# The cysteine loop of a ferredoxin-like protein and the helices laid against it

## The site and the starting design

The most distinctive residue of this site is a cysteine in the loop that, in proteins of this kind, helps hold an iron-sulfur cluster. The target is a (2Fe-2S)-binding protein from the DPANN group, perhaps one domain of it. The binder is a 94-residue minibinder. Every structure and outcome below is a model's prediction; none was measured.

Target sequence: MPKIISAKTKESIEVKEGEKIRDACEKLGVPFCCTNGLCGTCMIDIIEGEKNLSELTESEIDMERDKKHRLGCQCKIKNGDVKISF

Starting binder: QRVIDDAFREARRRVRRIVKFPRLRRMFEEILDAMRQVQIEQYRLVMREIEALPGGDRERARELMEHFRRRMRESIEADLLAARRLYERAAAQQ

In silico complex, binder last:
């Protein structure tokens, strides 16, 4: 099962293939506000595995995000692990 | 803290200059208010981490605070970019 890994703590949370990573990111300590994709609070750096995340969303493009600098509320995991920093 | 309040006060002034449609402007002002509350909580977490450091590790404490401030400012800038882009799209549709 793919997992989201925190570079800071080394903790990992399993996320089913194709599912959103938001809850895993939140459990790992990524801050979120109540607005989806309209604030930069949930931004994360992708240390490894950027190809294992869904394509950039319009919200992410508006915030000038790229494959290595994502919003935790916008990503779904594919079939591989992802290591994040925040 | 005063750093957080100053950053969000300036961010609100920038939203008001960028976004001219009242409903869209109010939406982003509410987003900034929510972000501010999150940053206050994040600041409290950083201070607890600093308090847990071995006594006198001022360099690590400084690094943690710098990281917090940088992340806060980057979050605000990302939000302001989104506000500008949404306003420009809304204005182009008139």
């Amino acid at each position: 099962m793919p997992k989201i890994i925190s570079a800071k703590t080394k903790e990992s949370i399993e996320v089913k293939e194709g599912e959103k990573i938001r809850d895993a990111c939140e459990k790992l300590g990524v801050p979120f506000c109540c607005t989806n994709g309209l604030c930069g609070t949930c931004m994360i750096d992708i240390i490894e595995g950027e190809k294992n995340l869904s394509e950039l969303t319009e919200s992410e493009i508006d915030m000038e995000r790229d494959k290595k600098h994502r919003l935790g509320c916008q990503c779904k995991i594919k079939n591989g692990d992802v290591k994040i920093s925040f | 803290q005063r750093v957080i309040d100053d950053a969000f006060r300036e961010a609100r002034r920038r939203v008001r200059r960028i976004v001219k449609f009242p409903r869209l402007r109010r939406m982003f002002e509410e987003i900034l208010d929510a972000m501010r509350q999150v940053q206050i909580e994040q600041y409290r977490l950083v201070m607890r981490e600093i308090e847990a450091l071995p006594g006198g590790d001022r360099e690590r404490a400084r690094e943690l605070m710098e990281h917090f401030r940088r992340r806060m400012r980057e979050s605000i800038e990302a939000d302001l970019l989104a506000a500008r882009r949404l306003y420009e799209r809304a204005a182009a549709q008139q």

That cysteine is the target's Cys39. Around it lie Leu38, Gly40 and Thr41, with Pro31 and Cys33 nearby. Beside the loop are the strand residue Met43 and a helix carrying Glu58, Ser59, Asp62 and Met63. The starting binder laid its second and third helices here. On helix 2, Met35 touched Cys39; on helix 3, Arg71 hydrogen-bonded to the backbone of Thr41 and Met43, and Arg85 and Arg89 paired with acidic residues.

## The acidic helix beside the loop

The first mutant combined glutamine 39 to histidine, on helix 2, with alanine 82 to lysine, on helix 3. Gln39 had no steady contact, and Ala82 met only the target's Met63. The pair was predicted to improve affinity for the target, and it became the parent sequence. Lys82 now reached Leu38, Ser59, Asp62 and Met63, with a hydrogen bond to Ser59 and a salt bridge to Asp62, while His39 just grazed Thr41. A positive charge facing an acid probably helped, though the substitutions were not separated.

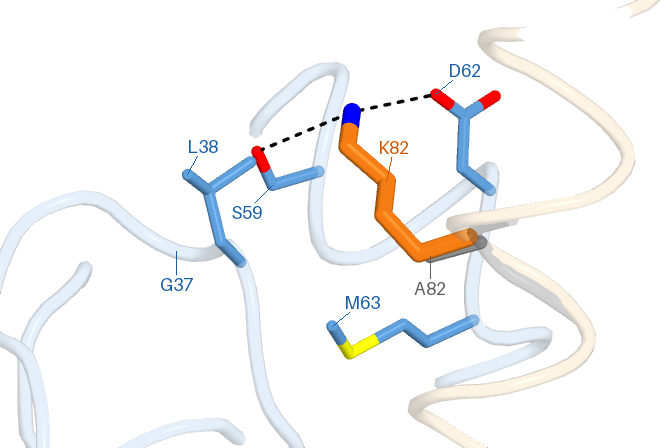
Alanine 82 to lysine beside the target's Leu38, Ser59, Asp62 and Met63, with the old side chain in gray, the new one in orange and target residues in blue. Dashes in these pictures mark polar contacts in a single prediction; the description keeps to bonds found in a majority of the models.

The next mutant changed the end of helix 3: arginine 85 to tyrosine and arginine 89 to lysine. Arg85 had lain against Asp62 and paired with Glu64; Arg89 had bridged Glu58 and Asp62. Predicted binding went down, and the parent stayed. Tyr85 kept Asp62 but lost the salt bridge to Glu64, and Lys89 kept only Glu58. Fewer charge pairs is the likely reason.

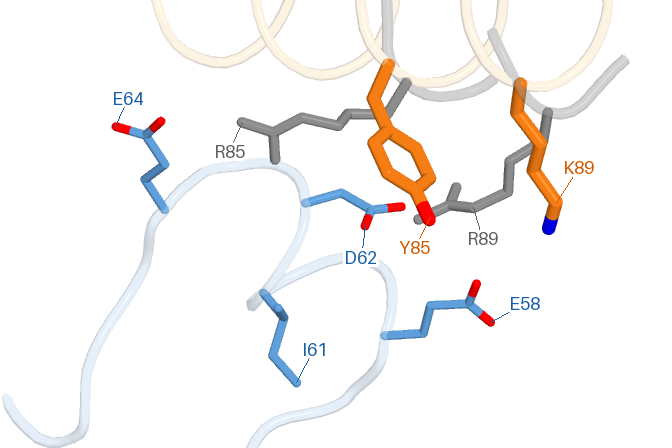
Arginine 85 to tyrosine and arginine 89 to lysine near the target's Glu58, Asp62 and Glu64.

## Between the loop and the C-terminal phenylalanine

Three substitutions came next: alanine 34 to phenylalanine and glutamine 42 to tryptophan on helix 2, and histidine 67 to phenylalanine on helix 3. Ala34 lightly touched Cys33, Gln42 sat on Pro31, and His67 contacted Phe86 and hydrogen-bonded to its backbone. In our computational screen, this trio was predicted to weaken binding by a wide margin, so it was dropped. Phe34 and Trp42 kept the old contacts; Phe67 kept Phe86 without the hydrogen bond, which its nonpolar side chain cannot make. That loss may have contributed, but the contacts do not account for so large a drop.

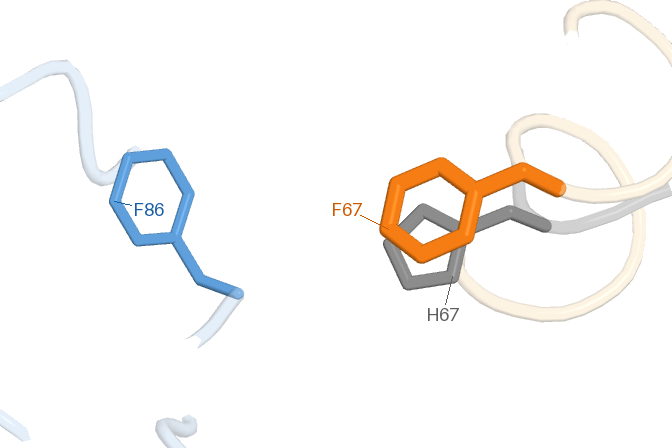
Histidine 67 to phenylalanine beside the target's Phe86.

Another mutant paired glutamate 74 to serine with lysine 82 to arginine. Glu74 had rested on Met43, and Lys82 had its contacts to Leu38, Ser59, Asp62 and Met63. The prediction left affinity for the target about as it was, and the parent was kept. Ser74 still met Met43. Arg82 held Leu38, Asp62 and Met63 but lost the modelled salt bridge and the bond to Ser59. Keeping a positive charge near Asp62 may have limited the cost.

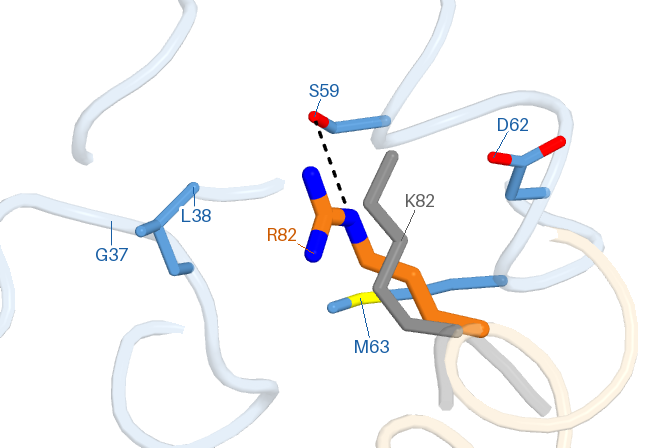
Lysine 82 to arginine near the target's Leu38, Ser59, Asp62 and Met63.

Then alanine 34 to lysine was joined by serine 75 to aspartate and alanine 78 to phenylalanine. Ala34 grazed Cys33, Ser75 sat on Gly40, and Ala78 met Met63. Binding was predicted to fall sharply, and nothing was carried forward. Asp75 gained hydrogen bonds to Thr41 and to the backbone of Gly40 and Thr41, yet Met35 and Asp79 both lost Cys39, and Arg71 lost Pro31. Phe78 still met only Met63. Its bulk may have disturbed the fit, but three changes were made at once.

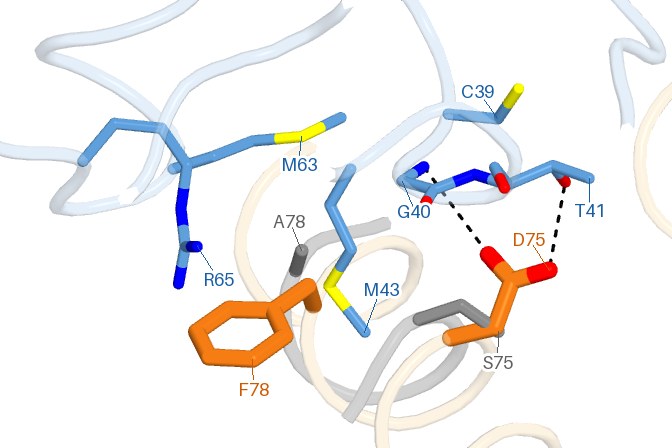
Serine 75 to aspartate and alanine 78 to phenylalanine near the target's Gly40, Thr41 and Met63.

The mutant after that took alanine 34 to glycine and serine 75 to alanine, starting from the same light contact with Cys33 and the same seat on Gly40. In our computational screen, it was predicted to leave binding essentially unchanged, and the parent stood. Both contacts survived. Ser75 had no hydrogen bond to the target in the parent, so losing its hydroxyl probably cost little.

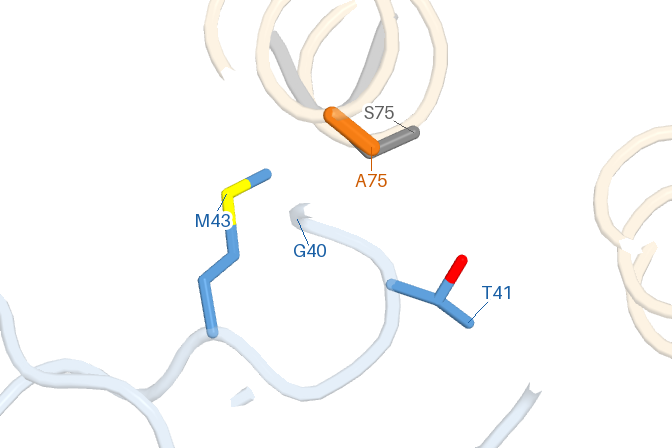
Serine 75 to alanine beside the target's Gly40, Thr41 and Met43.

Alanine 34 to methionine, serine 75 to alanine and aspartate 79 to histidine followed. The first two old residues had the contacts just described, and Asp79 touched Cys39. The trio was predicted to improve affinity, and it became the new parent sequence. His79 hydrogen-bonded to the backbone of Leu38, His39 settled more firmly on Thr41, and Arg71 exchanged Pro31 for Phe86. Met34 only brushed Cys33. The new polar contact at 79 is a plausible source of the predicted gain, though no mutant isolated it.

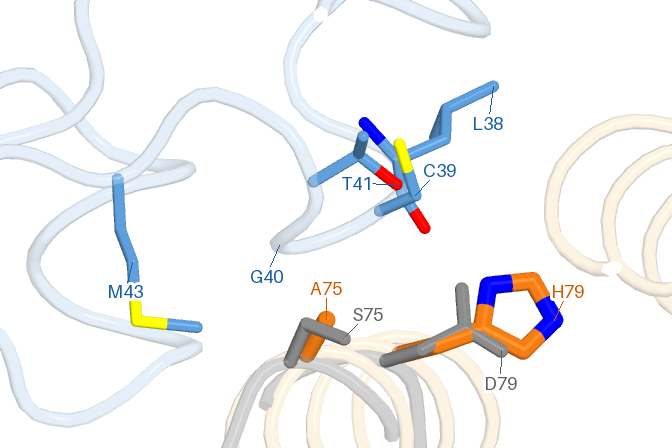
Aspartate 79 to histidine and serine 75 to alanine near the target's Leu38, Cys39 and Gly40.

The following mutant joined histidine 39 to glutamate with arginine 85 to tyrosine. His39 lay on Thr41; Arg85 contacted Asp62, hydrogen-bonded to its backbone and paired with Glu64. Binding was predicted to go down, and the parent remained. Glu39 had no steady contact, and Tyr85 kept only Asp62. Losing the positive charge opposite Glu64 is again a likely part of the cost.

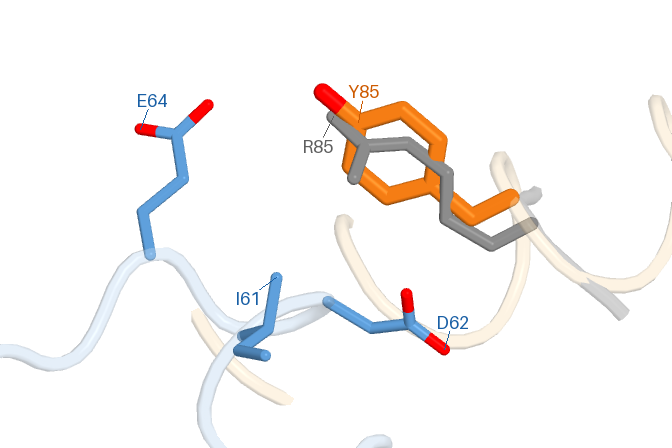
Arginine 85 to tyrosine near the target's Asp62 and Glu64.

## Met63 and the middle of helix 3

Methionine 34 to isoleucine, alanine 78 to tyrosine and arginine 85 to tyrosine were then combined. Met34 brushed Cys33, Ala78 met Met63, and Arg85 served Asp62 and Glu64. In our computational screen, the set was predicted to weaken binding greatly, and it was rejected. Tyr78 spread over Gly37, Leu38, Cys39, Gly40, Met63 and Leu71 and bonded to the backbone of Gly37. Ile34 met Cys33 more fully, and Tyr85 hydrogen-bonded to Asp62. But Lys82 lost Asp62 altogether, and the pairing with Glu64 vanished; those lost charge pairs may have outweighed the new contacts.

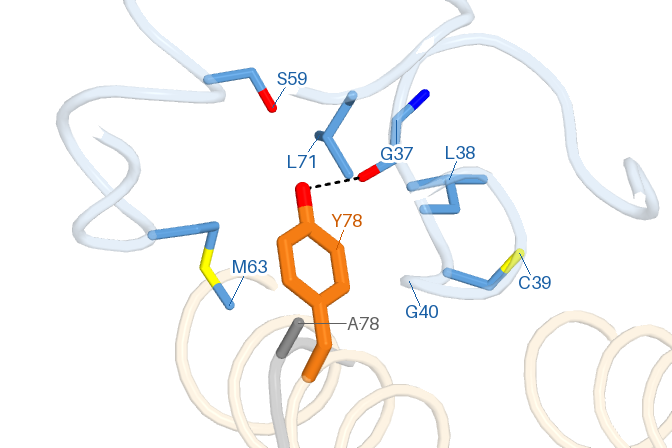
Alanine 78 to tyrosine among the target's Gly37, Leu38, Cys39, Gly40, Met63 and Leu71.

Alanine 78 to valine came with arginine 85 to isoleucine, starting from the same contacts at 78 and 85. Affinity was predicted to stay much as it was, and the parent was retained. Val78 still met Met63, and Ile85 touched Asp62 without pairing with Glu64. Elsewhere, Glu74 formed a salt bridge with the target's Arg65, which may have offset the one lost.

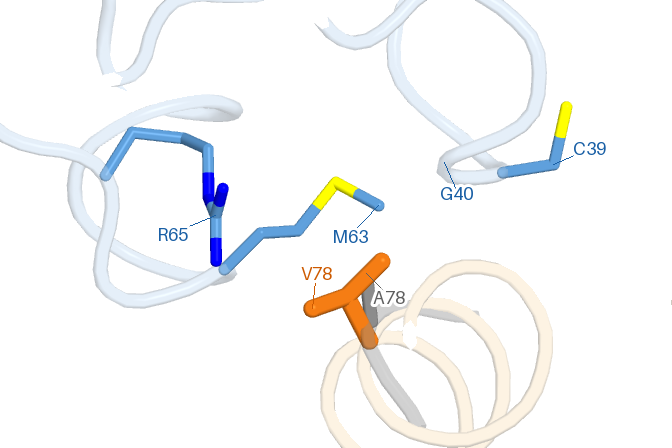
Alanine 78 to valine near the target's Gly40, Met63 and Arg65.

Next, histidine 79 to tyrosine was paired with arginine 85 to leucine. His79 held the backbone of Leu38, and Arg85 held Asp62 and Glu64. Predicted binding went down, leaving the parent in place. Tyr79 touched Cys39 but lost the hydrogen bond, and Leu85 kept only Asp62. Lost polar and charged contacts fit the result, without showing which mattered more.

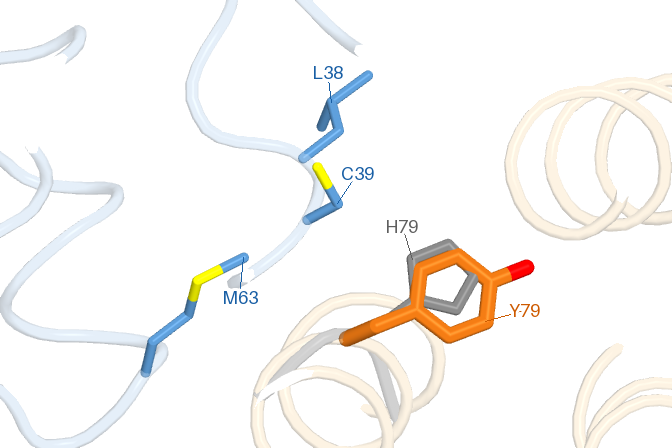
Histidine 79 to tyrosine near the target's Leu38 and Cys39.

Glutamine 1 to asparagine and alanine 78 to leucine formed the next mutant. Gln1 touched nothing, and Ala78 met Met63. In our computational screen, the pair was predicted to strengthen binding, and it became the parent sequence. Leu78 reached Gly40, Met43, Met63 and Arg65, Glu74 paired with Arg65, and Arg71 returned to Pro31 from Phe86. Asn1 also touched nothing, so the larger nonpolar side chain at 78 is the likelier source.

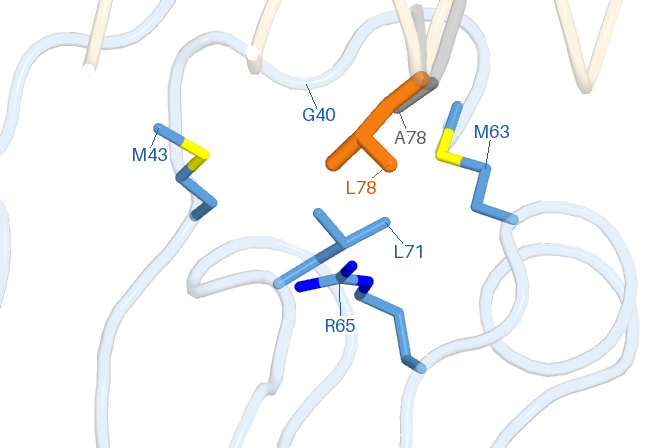
Alanine 78 to leucine among the target's Gly40, Met43, Met63 and Arg65.

Glutamate 74 to leucine and alanine 75 to phenylalanine were tried together. Glu74 rested on Met43 and paired with Arg65; Ala75 sat on Gly40. The prediction was a severe loss of affinity, and the parent held. Leu74 kept Met43 but not the salt bridge. Phe75 spread over Cys39, Gly40 and Thr41, while Met35 lost Cys33, Arg71 lost Pro31 and Leu78 lost Gly40. A large ring where alanine had fitted may have disturbed its neighbours.

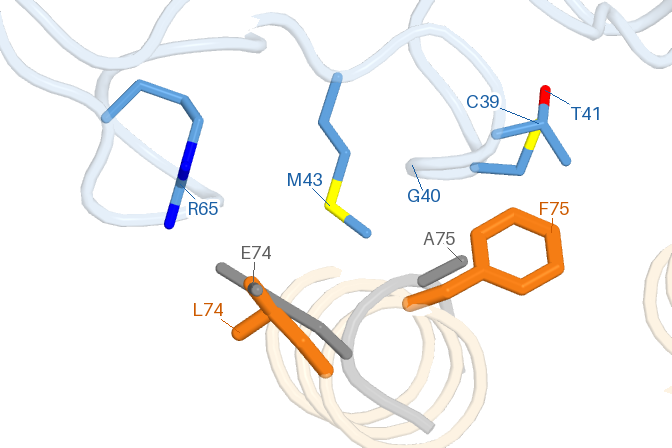
Alanine 75 to phenylalanine and glutamate 74 to leucine near the target's Cys39, Gly40, Thr41, Met43 and Arg65.

## Across the whole face, from Pro31 to Asp62

Glutamine 42 to tyrosine joined lysine 82 to leucine. Gln42 sat on Pro31; Lys82 touched Leu38, Asp62 and Met63, bonded to Ser59 and paired with Asp62. Binding was predicted to go down, and the parent was kept. Tyr42 stayed on Pro31. Leu82 kept its three neighbours but, having no charge or polar group, lost both the salt bridge and the hydrogen bond, a probable reason for the decline.

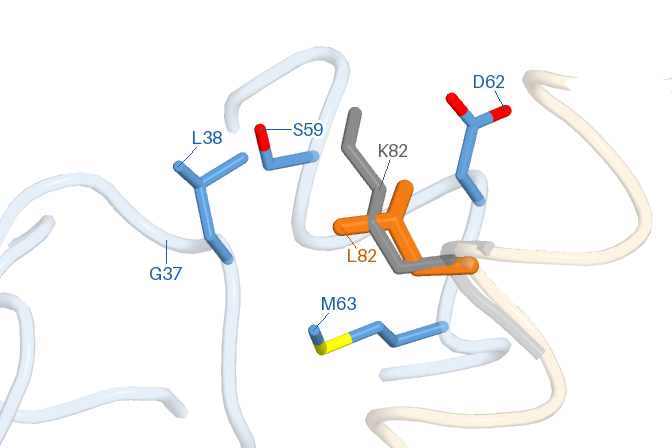
Lysine 82 to leucine near the target's Leu38, Ser59, Asp62 and Met63.

Glutamate 49 to phenylalanine, histidine 79 to asparagine and arginine 85 to tyrosine came together. Glu49 was only loosely near Lys8, His79 held Leu38's backbone and Cys39, and Arg85 held Asp62 and Glu64. In our computational screen, this mutant was predicted to bind far more weakly, and it was set aside. Phe49 and Asn79 had no steady contact, and Tyr85 kept only Asp62. The salt bridge from Glu74 to Arg65 also disappeared. Broad loss of polar contacts fits the drop.

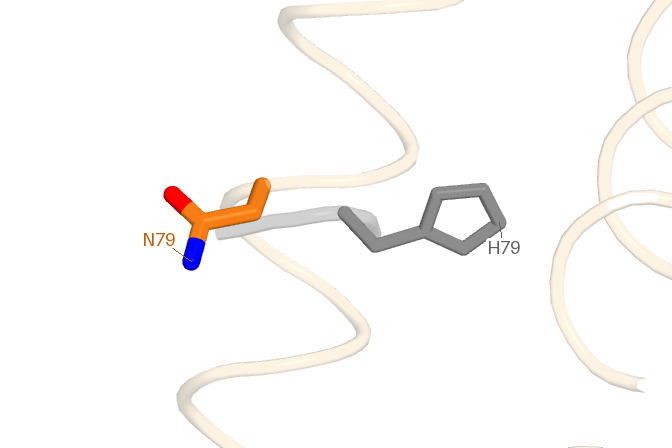
Histidine 79 to asparagine, with the old binder laid onto the new pose and no target residue close enough to be drawn.

A further mutant brought together methionine 35 to arginine, arginine 71 to phenylalanine and alanine 75 to phenylalanine. Met35 touched Cys33 and Cys39, Arg71 met Pro31 and Met43 and bonded to the backbone of Thr41 and Met43, and Ala75 sat on Gly40. Affinity was predicted to weaken severely, and the parent was unchanged. The binder shifted to a different pose, with Arg35 paired to Asp62, Phe71 on Gly40, Met43, Met63 and Arg65, and Phe75 on Met63 and Glu64. With so much altered, no single cause can be named.

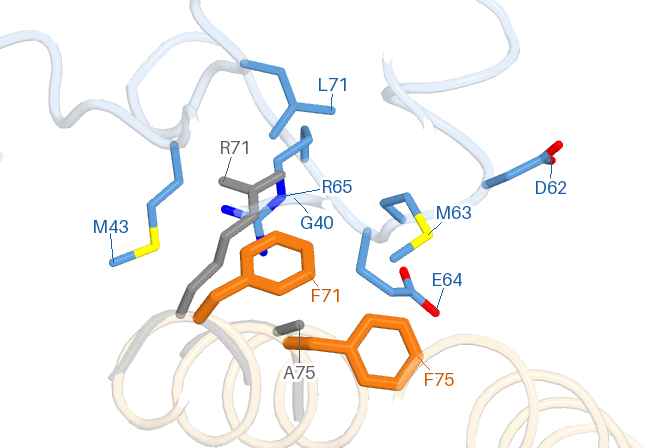
Arginine 71 to phenylalanine and alanine 75 to phenylalanine, with the old binder laid onto the new pose, near the target's Gly40, Met43, Met63, Glu64 and Arg65.

The best design overall was therefore the mutant that brought in Leu78 and Asn1, on top of His39, Lys82, Met34, Ala75 and His79. It was predicted to bind far better than the starting design, with a confidently modelled interface.

Final binder: NRVIDDAFREARRRVRRIVKFPRLRRMFEEILDMMRQVHIEQYRLVMREIEALPGGDRERARELMEHFRRRMREAIELHLLKARRLYERAAAQQ

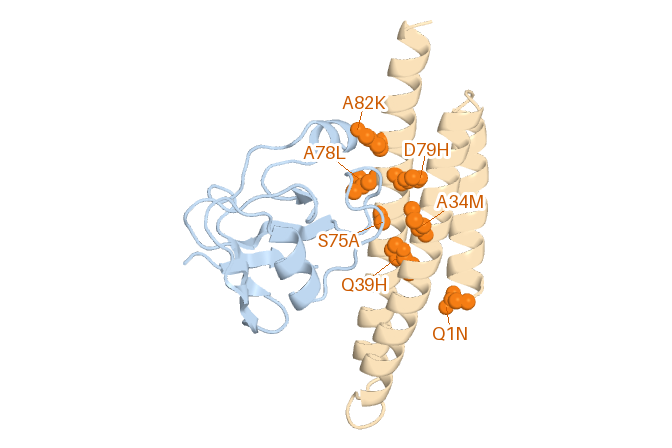
The whole final complex, with the target in pale blue, the binder in pale orange and the side chains that differ from the start as orange spheres.

## What this target wants from a binder

The predictions favor a helix 3 that is nonpolar in the middle and charged toward its end. Position 78 suits a mid-sized nonpolar residue: leucine came with a predicted gain, valine with no predicted change, and phenylalanine and tyrosine with large predicted losses. Position 75 should stay small, since aspartate and phenylalanine appeared only in mutants predicted to bind far less well.

Facing the acidic helix, position 82 wants a positive charge. In the predictions, lysine came with a gain, arginine held level, and leucine accompanied a loss. Arginine looks best at 85: tyrosine and leucine there always accompanied a predicted drop in binding, although isoleucine once came out level. Histidine is favored at 79 for its reach to Leu38's backbone, and tyrosine and asparagine fared worse in combination. Glutamate at 74 is useful when it can pair with Arg65, though serine was tolerated before that pairing appeared.

Against the loop, Met35 and Arg71 are best left alone, with less certainty because they were changed only together. The same caution applies to His67 and Gln42. What to avoid is large aromatic side chains close to Gly40 and the loss of charge opposite Asp62 and Glu64. New contacts did not reliably make up for either. Most substitutions travelled in company, so these are preferences to test one at a time.